The target is an AraC effector-binding domain-containing protein from Eubacteriales.

Target sequence, possibly a single domain: MEIKLVNRDEITIGGNVVETSLDTCEKDLNELWNNFRYKSFDTVNLESNNGLYGLMWYTQDHRYCYLLGKEIRAKGENLDSLIIKKVPAARYAVVSVPKDMSIVQAWTLFFENVLPKNGYIPDSEHGLYFEYYDNEGYKTCELWTPVIEKKC

Starting minibinder sequence: MKKGKTKKEIVREAARRLDQVFSEFPDDPEKKYEKIEEVIDELGEDLGLEDEIEKELIKRLKKSLERFKENGTSEMPFFFLLLRFLLIRLLR

Predicted starting complex, target first:
């Protein structure tokens, strides 16, 4: 996987969230994706860049959160059913998931090999980890990790 | 292999123990790392390490833990994410 470095402005994502755990995450995420089929996003989520975001973060009370959603670009009219999460402006390392690699294998390779080999470490303090799926049937996936350079 | 338990039960028990460690030591990162290491070691013992794939995955878990110990507690969300992915691979 080749690394791409991107400085990106803050973006606002609206979607559905689950709080989960190491024990239950596979079940909880499957349910989240299934429920996504039955809920429509606000029409403001149909702006340019209609890709699907999977945001990941860890709360102060030690709960793992995953939000599945789309970018909100226009001032929202009816967002009452959505959870709103901002992705901070930050420097991100980005990789494309190869077609023959599972997303689990891709995240593993990204964290264990690609980041350290290129001299980067995660910077979760200034950004969020996320998956990005294209707007053409979610055929391609990118992995996004906030980074800083390792000082050595 | 631990007596009377399936591989899936062994891995899920380890996941539950890790979830507990993450919630029980919010202000003591050294204790968190120590307890995480204990769970990973016991997971390896309970699996019996006869399977080369399982052996490699346990080795990667331990290597990842050592890297996060060097980089400090600000990387705990990143470590959680990596644990999730490696544990999923053990279940398959």
């Amino acid at each position: 996987m080749e690394i791409k470095l991107v400085n990106r402005d803050e973006i606002t994502i609206g979607g559905n969230v689950v709080e989960t755990s190491l024990d239950t995450c596979e079940k909880d995420l499957n349910e989240l994706w299934n429920n996504f089929r039955y809920k429509s996003f606000d029409t403001v989520n149909l702006e340019s860049n209609n890709g699907l975001y999977g945001l990941m973060w860890y709360t102060q009370d030690h709960r793992y959160c995953y939000l599945l959603g789309k970018e909100i670009r226009a001032k929202g009219e009816n967002l009452d059913s959505l959870i709103i999460k901002k992705v901070p402006a930050a420097r991100y390392a980005v990789v494309s998931v190869p077609k023959d690699m599972s997303i689990v294998q891709a995240w593993t390779l990204f964290f264990e090999n690609v980041l350290p080999k290129n001299g980067y470490i995660p910077d979760s303090e200034h950004g969020l980890y996320f998956e990005y799926y294209d707007n053409e049937g979610y055929k391609t996936c990118e992995l996004w990790t906030p980074v800083i350079e390792k000082k050595c | 292999m631990k007596k009377g338990k399936t591989k899936k039960e062994i891995v899920r028990e380890a996941a539950r123990r890790l979830d507990q460690v993450f919630s029980e030591f919010p202000d003591d990162p050294e204790k968190k790392y120590e307890k995480i290491e204990e769970v990973i070691d016991e997971l390896g013992e309970d699996l019996g390490l006869e399977d080369e794939i399982e052996k490699e995955l346990i080795k990667r878990l331990k290597k990842s833990l050592e890297r996060f110990k060097e980089n400090g507690t600000s990387e705990m969300p990143f470590f959680f994410l990596l644990l999730r992915f490696l544990l999923i691979r053990l279940l398959r």

All structures and binding changes described here are computational predictions, not experimental observations.

## Trial 1: Glu75 to Pro

Changing binder Glu75 to Pro weakens the modelled interaction, so the starting design remains the reference, the best design so far. This loop glutamate only grazes target Pro122, and the variant cannot be placed reliably, so contacts do not explain the loss.

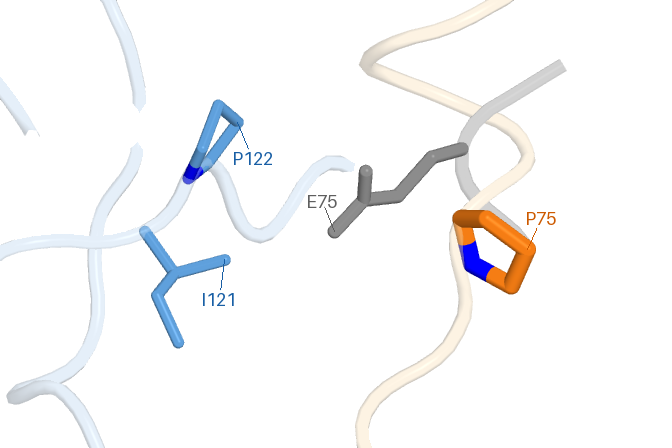
Glu75 to Pro, with the old side chain in gray, the new one in orange, and target Ile121 and Pro122 in blue. Dashes in these pictures mark polar contacts in a single prediction; some don't hold up in repeat predictions, and the text doesn't count them.

## Trial 2: Arg67 to Lys

With Arg67 to Lys, in the binder's third helix, the modelled interaction gets weaker. The arginine hydrogen-bonds to the backbone of target Phe111. Lysine keeps the charge but may lack the reach, although its position is uncertain.

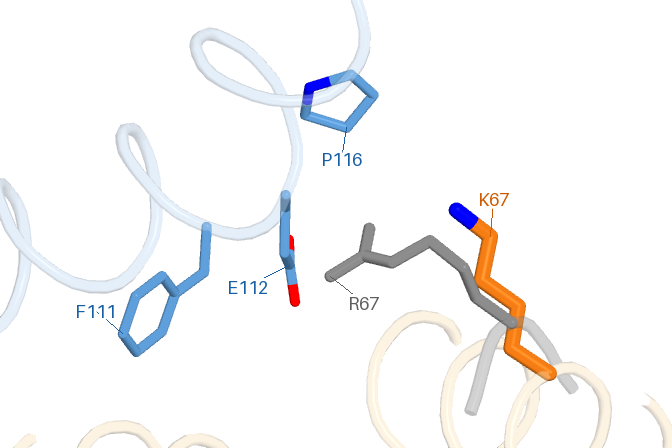
Arg67 to Lys, near target Phe111, Glu112 and Pro116.

## Trial 3: Leu82 to Phe

Leu82 to Phe, in the binder's fourth helix, lowers predicted binding. The leucine rests against target Thr108, Phe111 and Glu112. No dependable arrangement emerges for the variant, but an aromatic ring may be too bulky here.

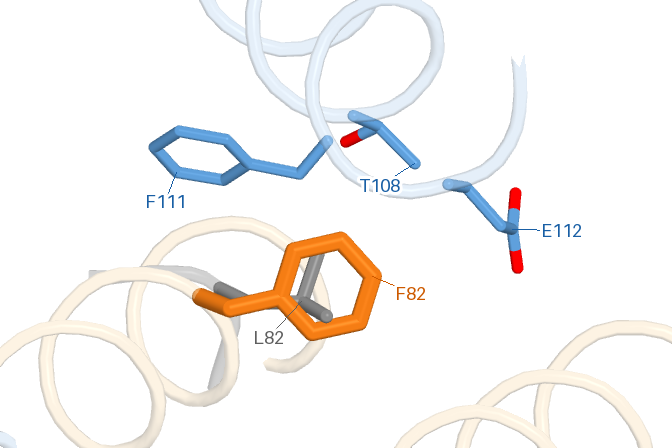
Leu82 to Phe, with target Thr108, Phe111 and Glu112.

## Trial 4: Arg84 to Lys

The modelled interaction weakens on changing Arg84 to Lys in the fourth helix. The arginine lies against target Cys25 and Tyr64 and hydrogen-bonds to the latter. The shorter lysine may not reproduce this, though its contacts are unresolved.

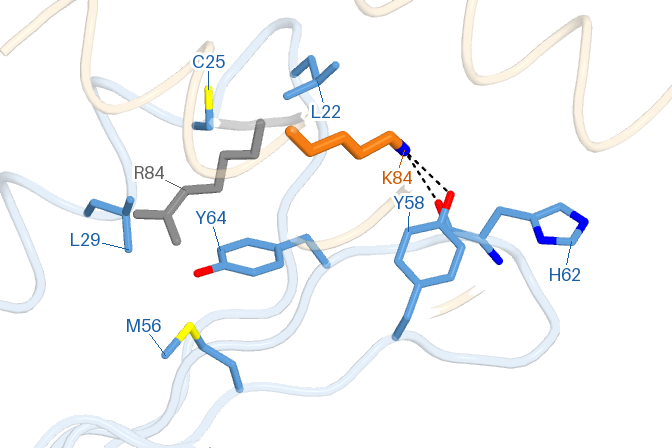
Arg84 to Lys, with target residues including Leu22, Cys25 and Tyr64.

## Trial 5: Arg84 to Leu

Arg84 to Leu also gives a weaker modelled interaction, with no trustworthy placement. Leucine is hydrophobic and cannot hydrogen-bond to target Tyr64. Taken with the lysine result, this suggests that neither charge nor nonpolar surface alone replaces arginine.

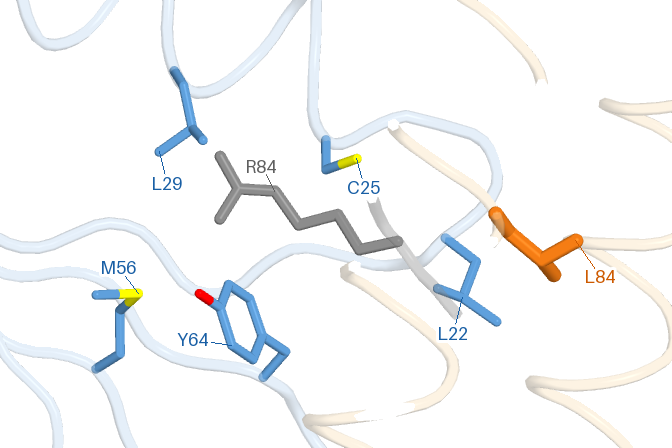
Arg84 to Leu, laid onto the reference pose near target Cys25, Leu29 and Tyr64.

## Trial 6: Leu86 to Tyr

Changing Leu86 to Tyr, in the fourth helix, strengthens the modelled interaction, and the variant becomes the reference. The leucine hardly reaches target Thr108 and Glu112, whereas tyrosine leans on Glu112 and hydrogen-bonds to it. A longer side chain with a polar tip seems to suit this acidic neighbor. The gain comes although binder Ser74 loses its backbone hydrogen bond to target Ser124, and binder Arg84 its packing against target Tyr64.

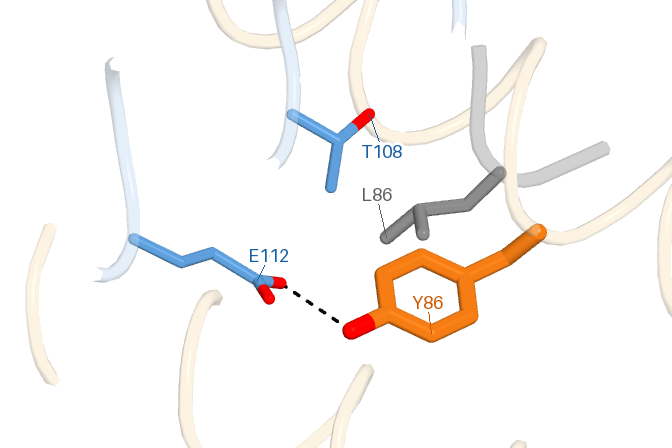
Leu86 to Tyr, beside target Thr108 and Glu112.

## Trial 7: Phe78 to Pro

Phe78 to Pro, early in the fourth helix, makes the modelled interaction much weaker. The phenylalanine sits among target Phe111, Pro122 and Tyr129, and the variant has no well-defined binding position. In this reference, the remaining contacts apparently cannot make up for losing the ring.

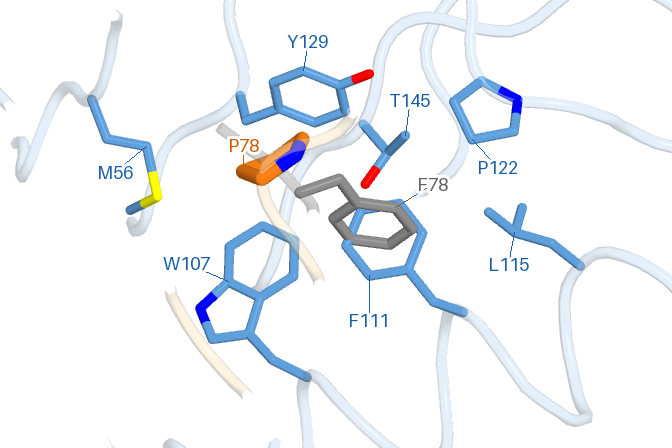
Phe78 to Pro, with target residues including Phe111, Pro122 and Tyr129.

## Trial 8: Asp27 to Asn and Phe85 to Ser

Together, Asp27 to Asn and Phe85 to Ser strengthen the modelled interaction, and both are carried forward. Binder position 27, in a loop, makes no lasting target contact in either form. In the fourth helix, Phe85 covers target Val104, Gln105 and Thr108, while serine keeps the Val104 contact and hydrogen-bonds to Thr108. A small hydroxyl side chain may suit this partly polar surface, but neither substitution is tested alone.

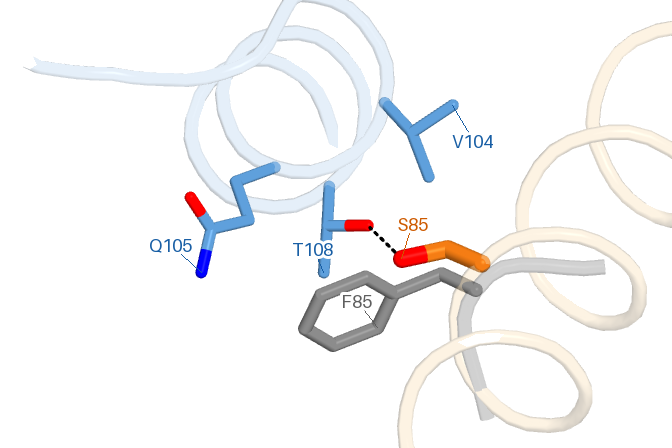
Phe85 to Ser, facing target Val104, Gln105 and Thr108.

## Trial 9: Glu75 to Pro

On the updated reference, Glu75 to Pro weakens the modelled interaction and is dropped. The glutamate now touches target Ser124, whereas proline finds no steady partner. The binder shifts, gaining contacts such as its Phe68 with target Ile121, while its Ala15, Leu18 and Asp19 lose packing against target Asp23, Leu22 and Ser21, respectively. Proline's constrained backbone may alter how the loop seats the helices.

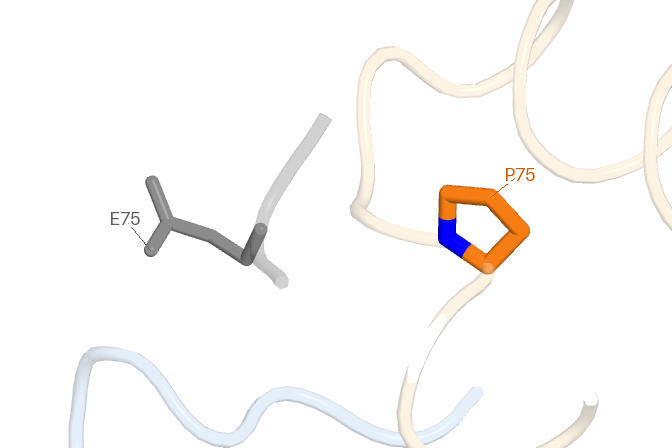
Glu75 to Pro, with the old binder laid onto the new pose and no target residue close enough to draw.

## Trial 10: Pro77 to Val

The modelled interaction gets stronger with Pro77 to Val, which joins the reference. Near the start of the fourth helix, proline contacts target Tyr58 and Tyr129, with a backbone hydrogen bond to the latter. Valine lacks that bond but retains the packing and extends it to target Met56, Trp57 and Tyr64, so its branched side chain probably fills this aromatic-rich patch better. Binder Glu75 also gains contact with target Pro122 and a hydrogen bond to the backbone of target Ser124.

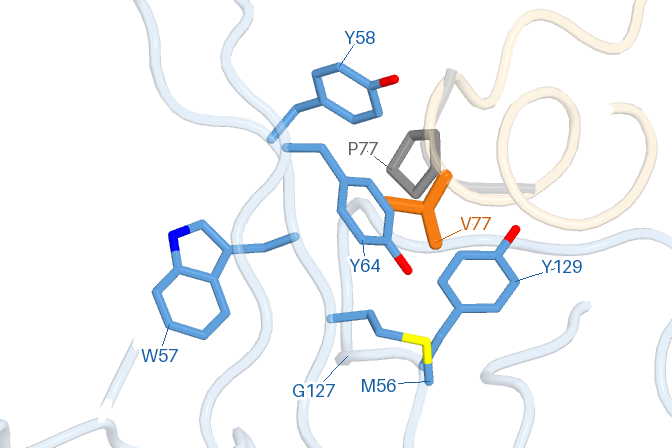
Pro77 to Val, among target Met56, Trp57, Tyr58, Tyr64 and Tyr129.

## Trial 11: Val77 to Tyr

Val77 to Tyr sharply weakens the modelled interaction, so valine stays. The variant cannot be positioned with confidence. Since valine already meets target Met56, Trp57, Tyr58, Tyr64 and Tyr129, there is probably no room for a large ring.

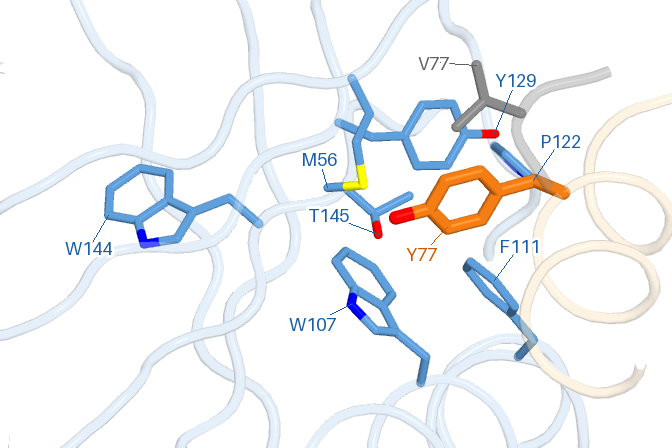
Val77 to Tyr, laid onto the reference pose near target Met56, Trp107, Phe111 and Tyr129.

## Trial 12: Leu82 to Ile

Changing Leu82 to Ile leaves the modelled interaction far weaker. In this reference leucine contacts target Glu112, while isoleucine meets target Thr108 and Phe111 instead. Binder Ser85 also loses a hydrogen bond to the backbone of target Val104. As phenylalanine also fares worse here, leucine's shape seems to matter beyond its hydrophobicity.

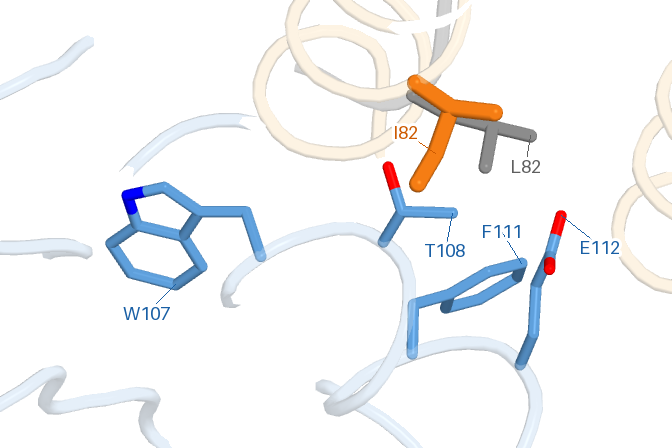
Leu82 to Ile, beside target Trp107, Thr108, Phe111 and Glu112.

## Trial 13: Phe78 to Ser and Arg84 to Leu

Combining Phe78 to Ser with Arg84 to Leu greatly weakens the modelled interaction and leaves the binder's placement unclear. The first removes the ring lying against target Phe111, Pro122 and Tyr129. The second removes an arginine that now touches target Cys25 and Val104 and forms a salt bridge with target Glu26. Their shares of the loss cannot be separated.

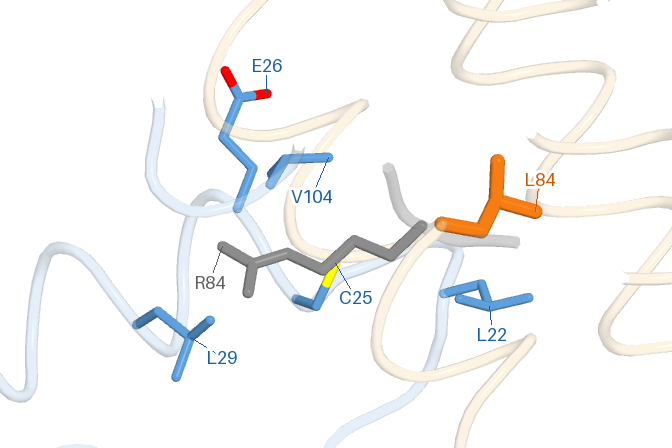
Arg84 to Leu, near target Cys25, Glu26 and Val104.

## Trial 14: Asp19 to Gln and Phe78 to Thr

Asp19 to Gln, paired with Phe78 to Thr, yields a weaker modelled interaction. In the binder's first helix, Asp19 hydrogen-bonds to target Ser21 and the backbone of target Leu22 and Asp23, a role well suited to a short carboxylate. Glutamine engages target His62 instead, and threonine trades the phenylalanine's partners for target Glu112. The binder shifts, and new salt bridges to target Glu112 and Lys150 apparently do not compensate. Either substitution could be responsible.

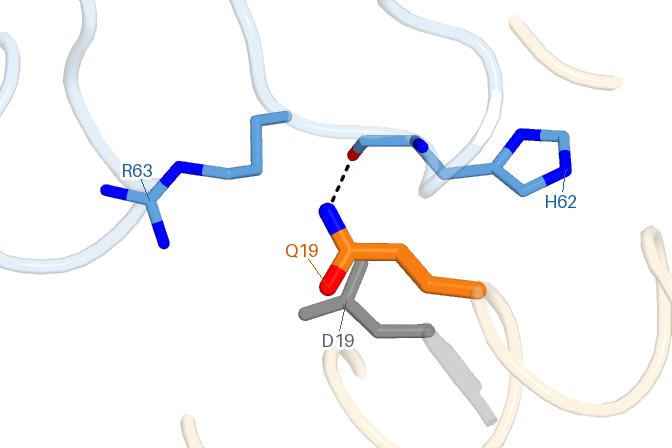
Asp19 to Gln, with the old binder laid onto the new pose near target His62 and Arg63.

## Trial 15: Arg67 to Ile

With Arg67 to Ile, the modelled interaction becomes much weaker. The arginine now lies along target Glu112 and hydrogen-bonds to its backbone, whereas isoleucine holds no persistent contact. Binder Ser64 also loses packing against target Glu112, and binder Ser85 lets go of target Val104. Like the lysine result, this suggests a need for arginine's long reach and hydrogen-bonding tip.

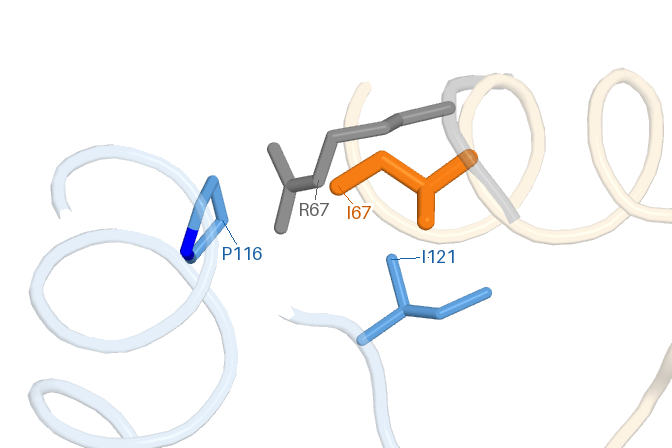
Arg67 to Ile, with the old binder laid onto the new pose near target Pro116 and Ile121.

## Trial 16: Phe22 to His

Phe22 to His, in the first helix, causes a large drop in predicted binding. Phenylalanine rests on target Tyr58, but the more polar histidine meets target His62. Despite some new contacts elsewhere, binder Ala15, Arg16 and Leu18 lose packing against the target loop carrying Leu22 and Asp23. The phenylalanine may help keep this helix seated.

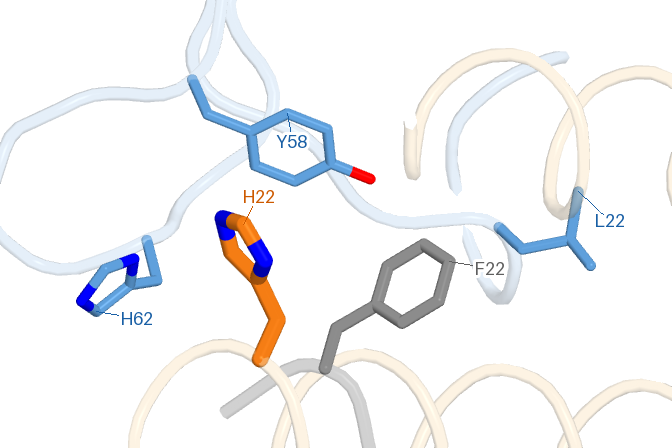
Phe22 to His, with target Leu22, Tyr58 and His62.

## Trial 17: Ile88 to Leu

Changing Ile88 to Leu, late in the fourth helix, weakens the modelled interaction considerably. Both side chains touch target Glu26 and Val104, so their own partners do not explain it. The effect may be indirect: binder Ser85 loses its hydrogen bond to the backbone of target Val104, and binder Leu87 its contact with target Leu22.

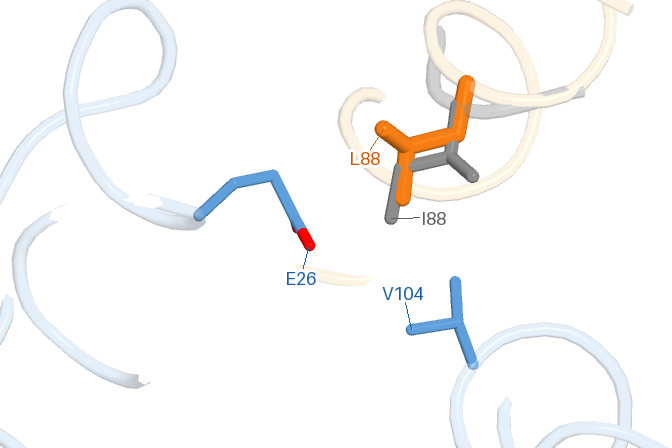
Ile88 to Leu, beside target Glu26 and Val104.

## Trial 18: Phe78 to Pro

On the current reference, Phe78 to Pro strengthens the modelled interaction and is kept. Proline retains contact with target Phe111 and Tyr129 but not Pro122. In the binder's third helix, Arg67 gains a salt bridge with target Glu112, Phe68 settles against the same residue, and Asn71 reaches target Pro116. These gains seem to outweigh losses at binder Ser64, Leu82 and Ser85.

The same substitution fares far worse in trial 7, before Asn27, Ser85 and Val77 enter the binder. There it creates consecutive prolines, while here the neighboring valine may anchor the helix, though no trial isolates this explanation.

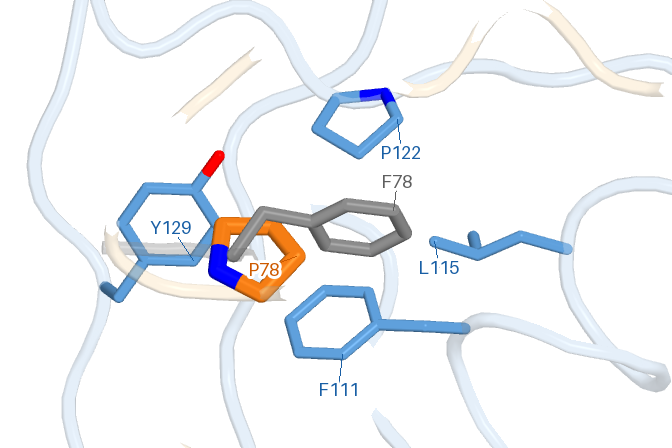
Phe78 to Pro, among target Phe111, Leu115, Pro122 and Tyr129.

## The final design

The best design overall comes from trial 18 and carries Asp27 to Asn, Pro77 to Val, Phe78 to Pro, Phe85 to Ser and Leu86 to Tyr. Its modelled interaction is far stronger than the starting design's, and its interface is predicted with confidence.

Final sequence: MKKGKTKKEIVREAARRLDQVFSEFPNDPEKKYEKIEEVIDELGEDLGLEDEIEKELIKRLKKSLERFKENGTSEMVPFFLLLRSYLIRLLR

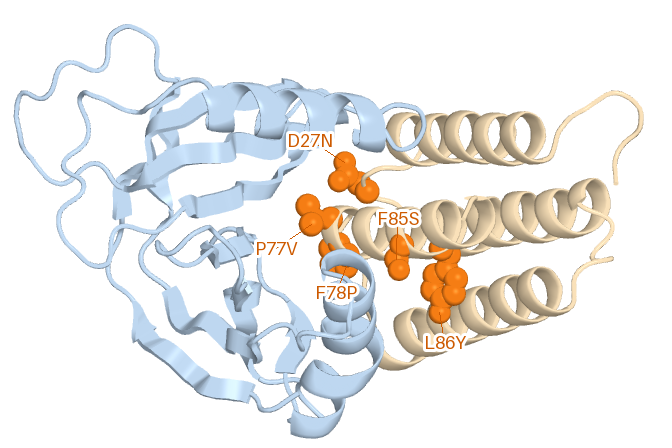
The final complex, with the target in pale blue, the binder in pale orange and the side chains that differ from the start as orange spheres.

## What this target wants from a binder

The predictions favor a closely fitted, largely hydrophobic fourth helix. Binder Val77, Phe80 and Leu81 cover the patch around target Met56, Tyr58, Tyr64 and Phe111. Position 77 does best with compact valine, and proline at 78 is favored only in the later background that includes it. Further along, the predictions prefer leucine at 82, isoleucine at 88 and arginine at 84, opposite target Glu26. Tyrosine at 86 helps when introduced, though its contact does not persist in the final complex, and serine at 85 is supported only together with Asn27.

On the first helix, the predictions favor keeping Asp19 against the target loop from Ser21 to Asp23, although it is never changed alone, and Phe22, which may play a supporting role. On the third, they favor Arg67 facing target Glu112.

The substitutions to avoid, by these predictions, are large rings at binder positions 77 and 82, proline at 75, histidine at 22, and shorter replacements for the arginines at 67 and 84. Even exchanging leucine and isoleucine at 82 or 88 carries a large predicted cost.